Engineer: The target is a DUF985 domain-containing protein from Actinomycetaceae.

Target sequence: MTDQLDVSTEAIGLVNSLCLEPHPEGGWFRRTWTAPAVVETEGGRRATASAILFLLDQDMEARWHVVRSDELWLWHGPGALEIQFGGTGDAPCNQPETIILGAPQVSTVNEAGTQSASPSPDQAGTPQVPTDAANPVQVLVKAGTWQRTFARDSVALATCVVSPEFTYEDWRLAENV

Starting antibody Fv, heavy chain (HC) and light chain (LC), each numbered sequentially: VH: EVQLQQSGAELVKPGASVKLSCTASGFNIKYNFMHWVKQRPEKGLEWIGRIFAGYNYIKYDPKFQDKATITADTSSNTAYLQLSSLTSEDTAVYYCAGQLEVAIKYWGQGTTLTVSS VL: DIQMTQSPASLSASVGETVTITCRASGNITNELAWYQQKQGKSPQLLVYNARTLKDGVPSRFSGSGSGTQYSLKINSLQPEDFGSYYCQHSKEPPWTFGGGTKLEIK

Predicted structure:
Amino acid sequence: MTDQLDVSTEAIGLVNSLCLEPHPEGGWFRRTWTAPAVVETEGGRRATASAILFLLDQDMEARWHVVRSDELWLWHGPGALEIQFGGTGDAPCNQPETIILGAPQVSTVNEAGTQSASPSPDQAGTPQVPTDAANPVQVLVKAGTWQRTFARDSVALATCVVSPEFTYEDWRLAENV
Amino acid sequence: EVQLQQSGAELVKPGASVKLSCTASGFNIKYNFMHWVKQRPEKGLEWIGRIFAGYNYIKYDPKFQDKATITADTSSNTAYLQLSSLTSEDTAVYYCAGQLEVAIKYWGQGTTLTVSS
Amino acid sequence: DIQMTQSPASLSASVGETVTITCRASGNITNELAWYQQKQGKSPQLLVYNARTLKDGVPSRFSGSGSGTQYSLKINSLQPEDFGSYYCQHSKEPPWTFGGGTKLEIK
Repeated sequence: MTDQLDVSTEAIGLVNSLCLEPHPEGGWFRRTWTAPAVVETEGGRRATASAILFLLDQDMEARWHVVRSDELWLWHGPGALEIQFGGTGDAPCNQPETIILGAPQVSTVNEAGTQSASPSPDQAGTPQVPTDAANPVQVLVKAGTWQRTFARDSVALATCVVSPEFTYEDWRLAENV
Repeated sequence: EVQLQQSGAELVKPGASVKLSCTASGFNIKYNFMHWVKQRPEKGLEWIGRIFAGYNYIKYDPKFQDKATITADTSSNTAYLQLSSLTSEDTAVYYCAGQLEVAIKYWGQGTTLTVSS
Repeated sequence: DIQMTQSPASLSASVGETVTITCRASGNITNELAWYQQKQGKSPQLLVYNARTLKDGVPSRFSGSGSGTQYSLKINSLQPEDFGSYYCQHSKEPPWTFGGGTKLEIK
């Protein structure tokens, strides 16, 4: 009993209610959609897309892996997901770049006078780019990019869409050194 | 090198229960599925179920759900298969099998269970 | 649950011949299929996973193929050590059911 991983009550509840199973990367998943259309790829025929639910509990990791297809992460909460990008080499790089998916922070337009100035774009149809720390709610991991994901604070759920379809033929985990 | 060492042959009477064991070395059951597979004499392979011991996550084939109980002890790196209310249909060789990533890669030597009056 | 229909149940062939064993899944298993060899009195051994990837050390005369619901194992130029039983298994989702097996006997 003492050698089990500490899984929170929230995670157990979600695993059961969403009918998830352990994933080879870590965490839990279930395939929820496979597109009916098919495309030829270098690795053979694939559906044009697939989707899974993916769950990490606090302090759990989706280990370093790479997929030959694009993967779109769509955050559902409640916890934030830290996604690290390890480049396109034969192994993850030593200093990966990091993105946090999480709850978008509601901007307040009335923090006047203290907001850091940034150059305004020239006006016609003002494009707005938030300059301060809104968490993105989705991110694309391009094909062939090493990725690793953590849930640091609490249980976190995402949908992962892979296009063309995810297959384990197109996937590998990093070798431990 | 991975080794799955199973417990010795069992001869038991109908109606009894038995608990078979599978101790792994070079393969950590806390982080990898262990499967159980039944093979009756001169018959094919039947999947019983699997356990991910780190999460205590267990799945059975429905036809074994009332017959088999899969457990594990991560401190001894040992998986167990308990079979209850034994009948002659339970006479078989039982394999434990270690999953690496997406496929069963490692097999124990099998444990022969004979149920005889 | 996904069921696997394996054929033939038995097959006689001579050394040097080429044989093919097939498995049909009752639903799309997206190449999540393995092939095992079991020699008399021994544990099964993995030959092929992901439908067509040979396990390290398996001779190249073995090959897996197929997609969707239809899969095959081909053994070119049979050798004496290839005789035994062969099983497919899907790994799409539990239960990870096996095909009924093919006993390959020397003719």

Analyst: Every structure and outcome here comes from computational prediction, not from measurement.

Engineer: The first variant is LC P94→L, in CDR-L3, where the proline grazes target E21. What happens?

Analyst: Predicted binding is essentially unchanged, so the starting design remains the current lead. Leucine finds no lasting contact, which suggests the proline's light touch contributes little.

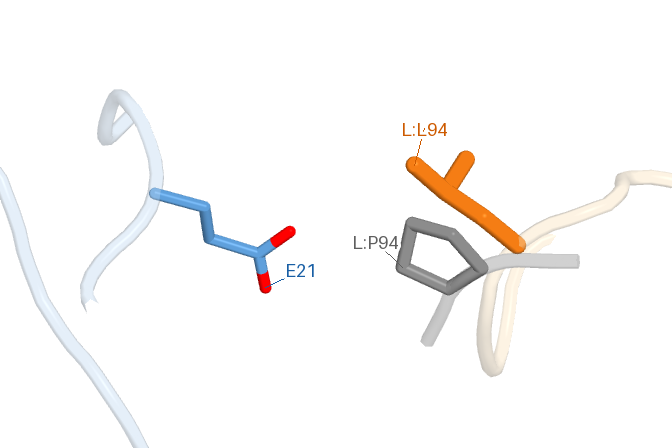
LC P94→L near target E21, with the old side chain gray, the new one orange and target residues blue. Each close-up shows one of several predicted models, with close polar atoms joined by dashes; the discussion ignores those that don't recur across predictions.

Engineer: What about HC F33→D with HC N56→D? F33, in CDR-H1, rests against target P22, and N56, in CDR-H2, against target Q4.

Analyst: The modelled interaction gets much weaker, and the antibody cannot be placed reliably. Aspartate is probably a poor replacement for a ring facing nonpolar proline, though either substitution could be responsible.

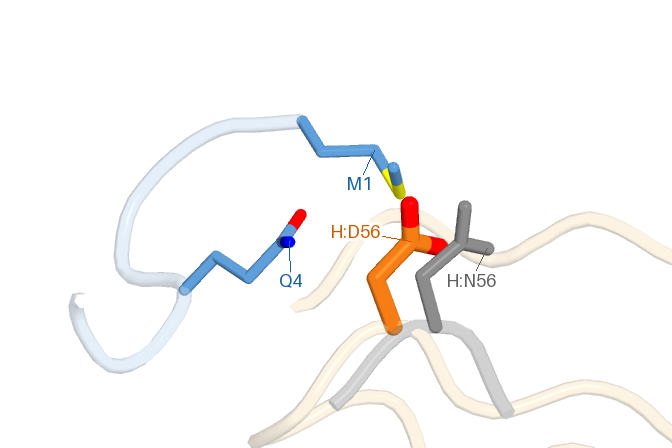
HC N56→D with target M1 and Q4.

Engineer: Next is HC F52→W with LC N50→Y. F52, in CDR-H2, also lies against target P22, while N50, in CDR-L2, meets target Y168 and E169.

Analyst: This pair is predicted to diminish binding sharply. No dependable pose emerges. Both side chains grow, so crowding is plausible at either site.

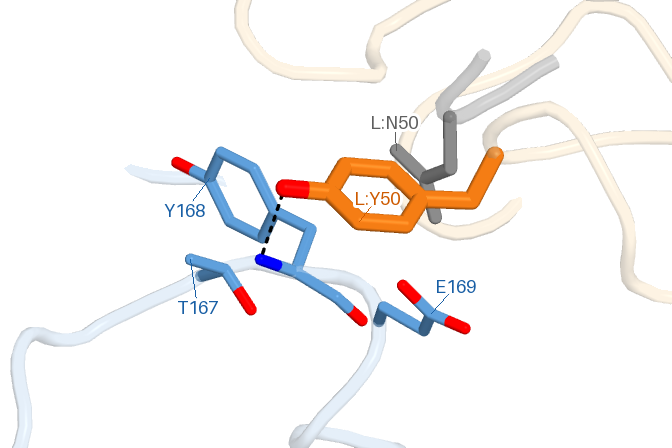
LC N50→Y with target T167, Y168 and E169.

Engineer: And HC F33→V alone, at the contact with target P22?

Analyst: Again the modelled interaction is far weaker, with no trustworthy placement. This time the loss belongs to one position. Valine is hydrophobic but short, so the inference is that proline needs the reach and flat face of the ring.

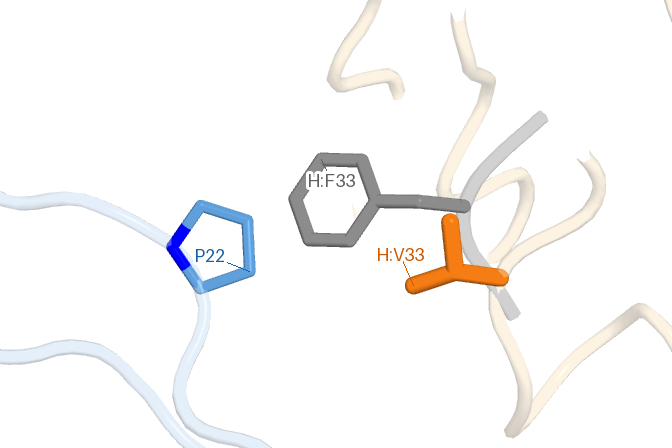
HC F33→V with target P22.

Engineer: Consider HC Y55→F with HC Y57→K, both in CDR-H2. Y55 touches target L5, P22 and W28 and hydrogen-bonds to the backbone of target G27. Y57 lies along target E21 and P22.

Analyst: Predicted binding falls steeply, and the pose is uncertain. Phenylalanine lacks the hydroxyl that probably makes that hydrogen bond, and lysine removes a ring from beside the proline. The two costs can't be separated.

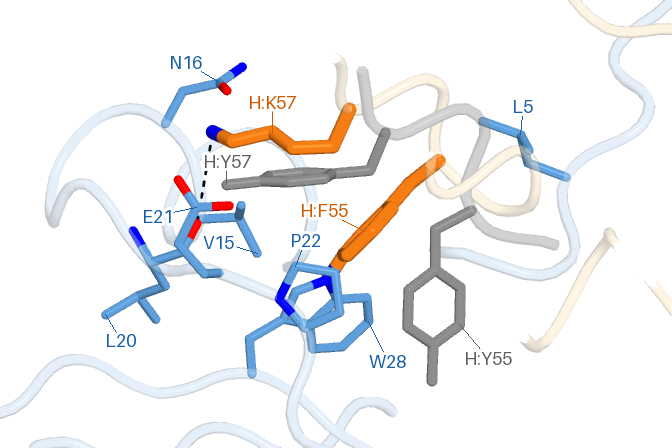
HC Y55→F and HC Y57→K with target residues including L5, E21, P22 and W28.

Engineer: What if HC Y55→Q comes with LC R52→T? Besides the tyrosine's contacts, this involves a CDR-L2 arginine that forms a salt bridge with target E169, hydrogen-bonds to the target G43 backbone and sits near target R46.

Analyst: The modelled interaction gets much weaker, leaving no credible pose. Glutamine can hydrogen-bond but offers no aromatic surface. Threonine would ease repulsion from target R46, yet gives up the salt bridge.

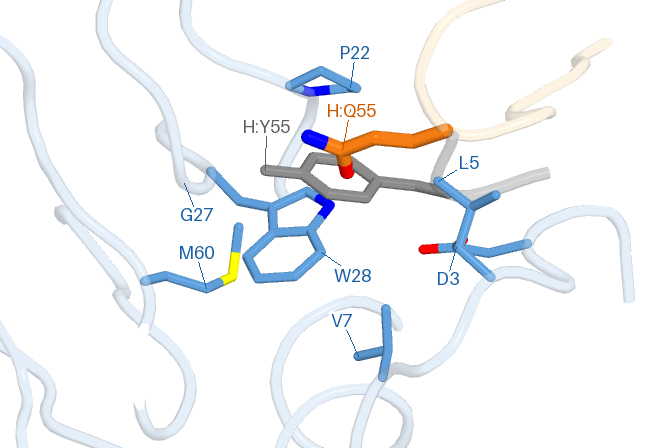
HC Y55→Q with target residues including L5, P22, G27 and W28.

Engineer: How about HC Y55→A, at the same site, with LC K92→E? That CDR-L3 lysine sits close to the like-charged target R31.

Analyst: A large drop in binding is predicted, and the placement is unreliable. The charge reversal looks sensible in isolation, but any benefit may be swamped by stripping the tyrosine down to a methyl group.

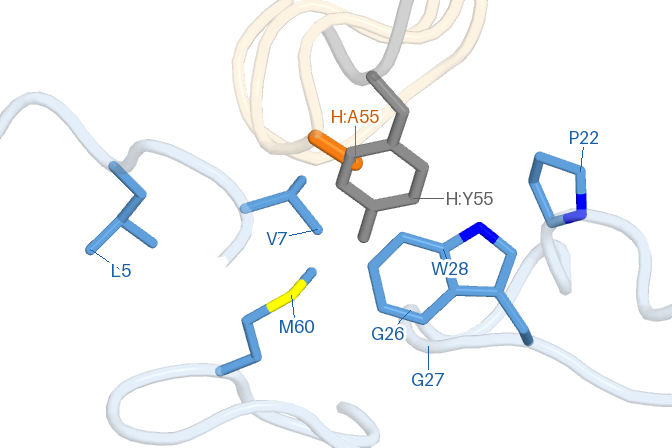
HC Y55→A with target residues including L5, P22, G27 and W28.

Engineer: Now take HC Y55→H with LC N31→Y. The asparagine, in CDR-L1, hydrogen-bonds to target E169.

Analyst: This variant's modelled interaction is far weaker too. Histidine keeps target W28 and meets V15, but lets go of L5, P22 and G27. The new LC tyrosine leans on target R46 instead of bonding to E169. Every HC Y55 replacement comes with a second substitution, but together they suggest the site needs both tyrosine's ring and its hydroxyl.

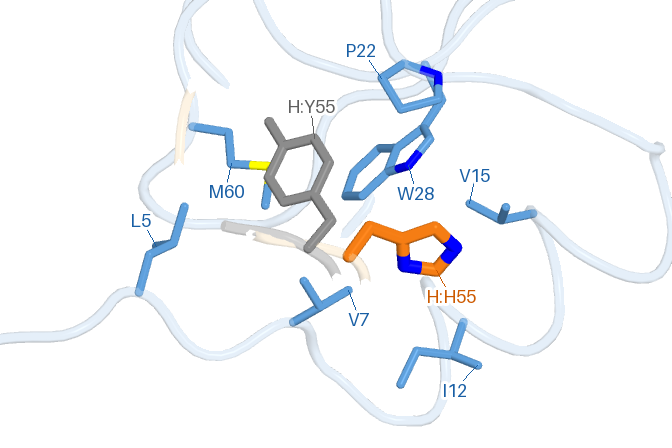
HC Y55→H with target residues including L5, V15, P22 and W28.

Engineer: What do HC R50→S and HC Y57→R do? R50, in CDR-H2, forms a salt bridge with target E21, and Y57 covers target E21 and P22.

Analyst: They are predicted to diminish binding greatly, with no convincing pose. Moving the positive charge to position 57 apparently cannot make up for losing both the original salt bridge and the ring.

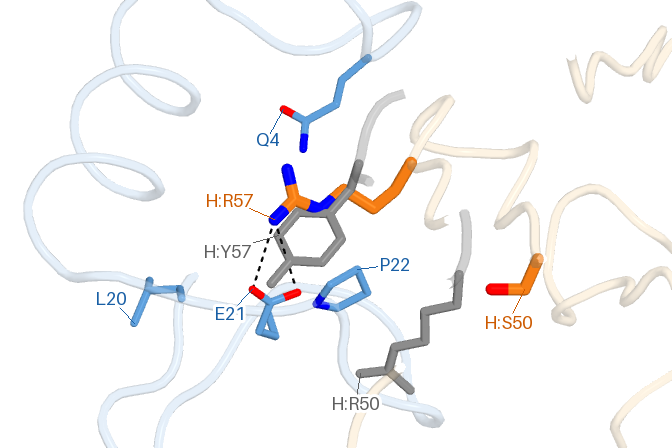
HC Y57→R and HC R50→S with target Q4, L20, E21 and P22.

Engineer: And HC R50→K by itself, at that salt bridge to target E21?

Analyst: The modelled interaction gets stronger, and this becomes the current lead. Lysine keeps the salt bridge while the pose shifts. HC Y31 moves from target L5 to R63, HC Y55 settles against target G27, and HC E101 reaches target Y168. LC N31 loses its bond to target E169, and LC N50 leaves target Y168. Perhaps the slimmer cation lets the heavy chain seat better.

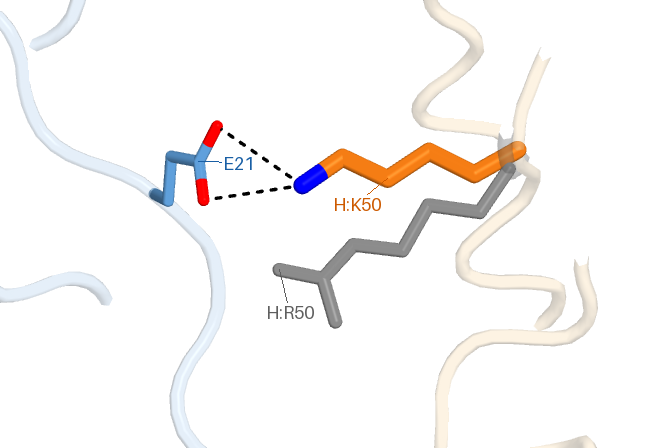
HC R50→K with target E21.

Engineer: On that lead, what about LC Y49→N? This framework tyrosine hydrogen-bonds to target E169.

Analyst: Predicted binding declines, so the lead stays. Asparagine makes no lasting contact, probably because it is too short. The pose moves, gaining contacts with target D3 and W171 but losing those of HC Y31 with target R63 and HC Y55 with target G27.

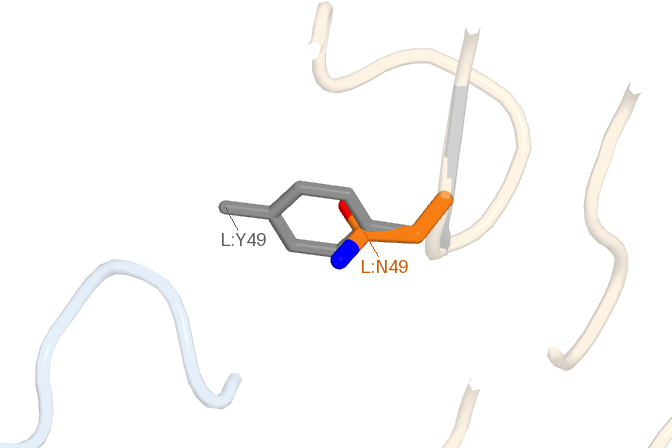
LC Y49→N, with the old binder laid onto the new pose and no target residue close enough to draw.

Engineer: Next come HC F33→G and HC N56→S. F33 still rests on target P22, and N56 now only brushes target Q4.

Analyst: The modelled interaction gets weaker. Glycine loses the proline, and serine just skims target Q4 and L5. As the pose shifts, HC E101 gains target W171, but HC Y55 loses its bond to target G27. The missing ring is the likelier cause, consistent with the other F33 variants.

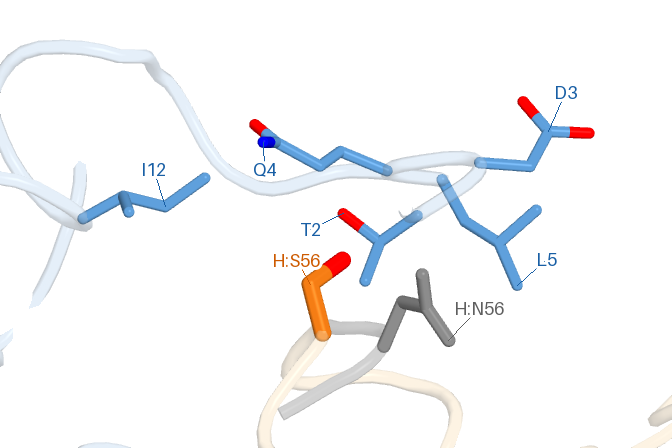
HC N56→S with target residues including Q4 and L5, the old binder laid onto the new pose.

Engineer: What about HC G54→L with LC P94→Y? The CDR-H2 glycine is in slight contact with target L5, as the proline is with target E21.

Analyst: The pair is predicted to boost binding and is carried forward as the current lead. HC L54 nestles against target L5, and their backbones hydrogen-bond. LC Y94 lies against target E21 and hydrogen-bonds to it, which leucine at that position could not do. Both seem to fill underused space with matching chemistry, though neither can take the credit alone.

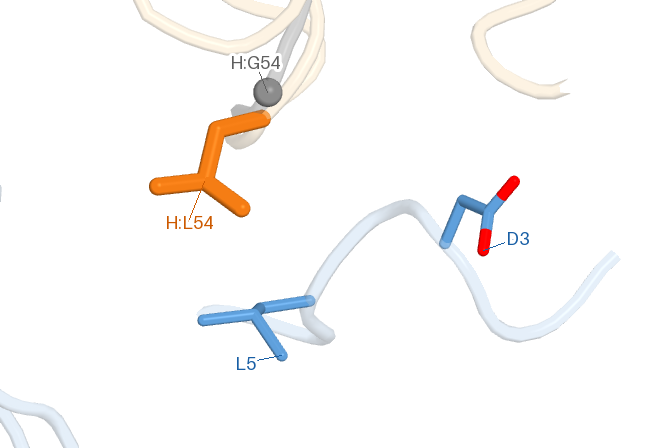
HC G54→L with target D3 and L5.

Engineer: Then HC K30→S with LC N31→D? The CDR-H1 lysine grazes target D3, and the asparagine by now has no persistent contact.

Analyst: The modelled interaction gets stronger, and both substitutions join the current lead. HC S30 hydrogen-bonds to the target T2 backbone, while LC D31 stays out of contact. HC Y31 adds target E25 and G26, and HC L54 adds target T2. HC Y55 loses target M60, and HC T74 loses a hydrogen bond to target D3. A small polar residue may let the target's N-terminus come closer, but the serine's share isn't isolated.

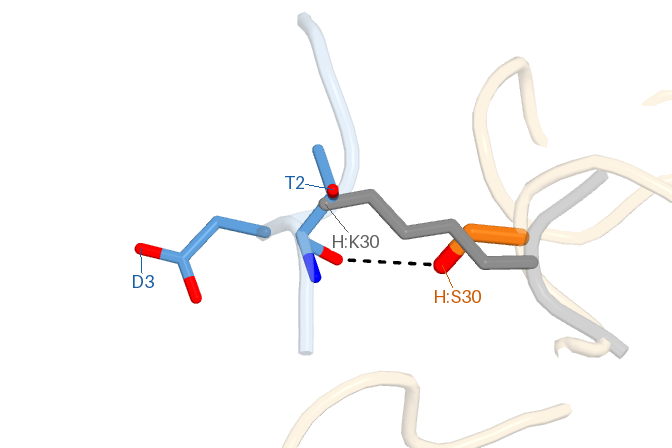
HC K30→S with target T2 and D3.

Engineer: How do HC N32→Q and HC F52→W fare? N32, in CDR-H1, has no regular target contact, and F52 now touches target P22 and H23.

Analyst: Predicted binding drops heavily, and no reliable pose remains. Both variants with tryptophan here fare badly, hinting at a space sized for phenylalanine, although each carries another substitution.

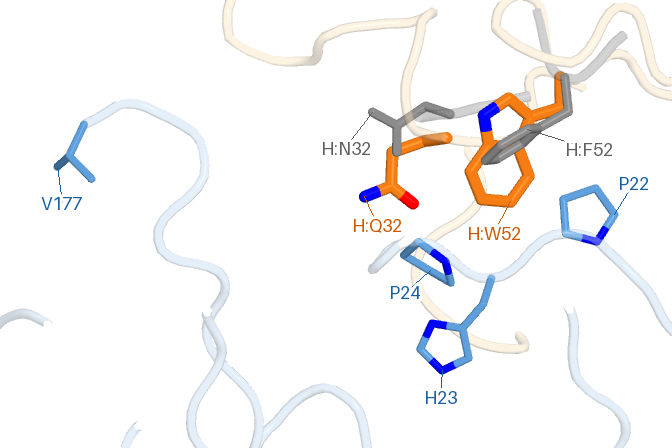
HC F52→W and HC N32→Q with target P22, H23, P24 and V177.

Engineer: And HC G26→D with HC Y31→L, both in CDR-H1? The glycine makes no lasting contact, while the tyrosine spans target E25, G26 and R63.

Analyst: The modelled interaction gets much weaker. HC D26 stays out of contact, and HC L31 keeps only target R63. HC F52 loses target H23, and HC T74 loses contacts with target D3 and Q4. Regaining the HC K50 salt bridge to target E21 and the HC Y55 contact with target M60 doesn't compensate. Leucine probably covers too little surface, though replacing glycine could also strain the loop.

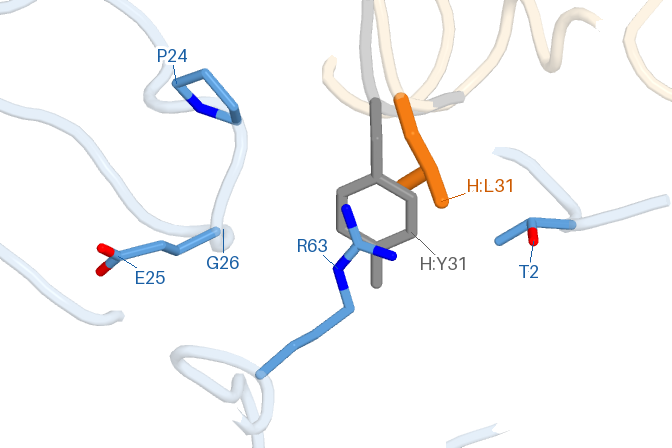
HC Y31→L with target residues including E25, G26 and R63.

Engineer: Which design comes out best overall?

Analyst: The one carrying HC K30→S, R50→K and G54→L with LC N31→D and P94→Y. Its predicted binding is far stronger than the starting design's, and its interface is modelled with confidence.

Final sequences: VH: EVQLQQSGAELVKPGASVKLSCTASGFNISYNFMHWVKQRPEKGLEWIGKIFALYNYIKYDPKFQDKATITADTSSNTAYLQLSSLTSEDTAVYYCAGQLEVAIKYWGQGTTLTVSS VL: DIQMTQSPASLSASVGETVTITCRASGNITDELAWYQQKQGKSPQLLVYNARTLKDGVPSRFSGSGSGTQYSLKINSLQPEDFGSYYCQHSKEYPWTFGGGTKLEIK

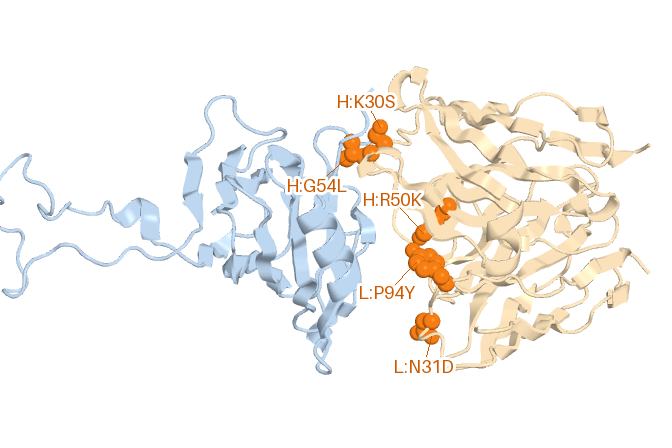
The final complex, with the target pale blue, the binder pale orange and side chains that differ from the start as orange spheres.

Engineer: What does this target want from a binder?

Analyst: The predictions favor aromatic rings around target P22: phenylalanine at HC 33 and 52, and tyrosine at HC 55 and 57. HC Y55 also reaches target V7 and W28 and bonds to the G27 backbone. Another tyrosine, HC Y31, covers target E25, G26 and R63.

Near target E21, they favor a hydrogen-bonding tyrosine at LC 94 and lysine over arginine at HC 50, although that salt bridge is absent from the final model. The target's N-terminal loop suits a small polar residue at HC 30 and a hydrophobic one at HC 54, supported by framework HC T74 and N77. In CDR-H3, HC E101 and V102 meet target Y168, with E101 also touching target W171.

The predictions argue against shortening LC Y49 or trading the heavy-chain rings for smaller or charged side chains, and tentatively against tryptophan at HC 52. They favor keeping the aromatic cluster intact and adding contacts at its edges.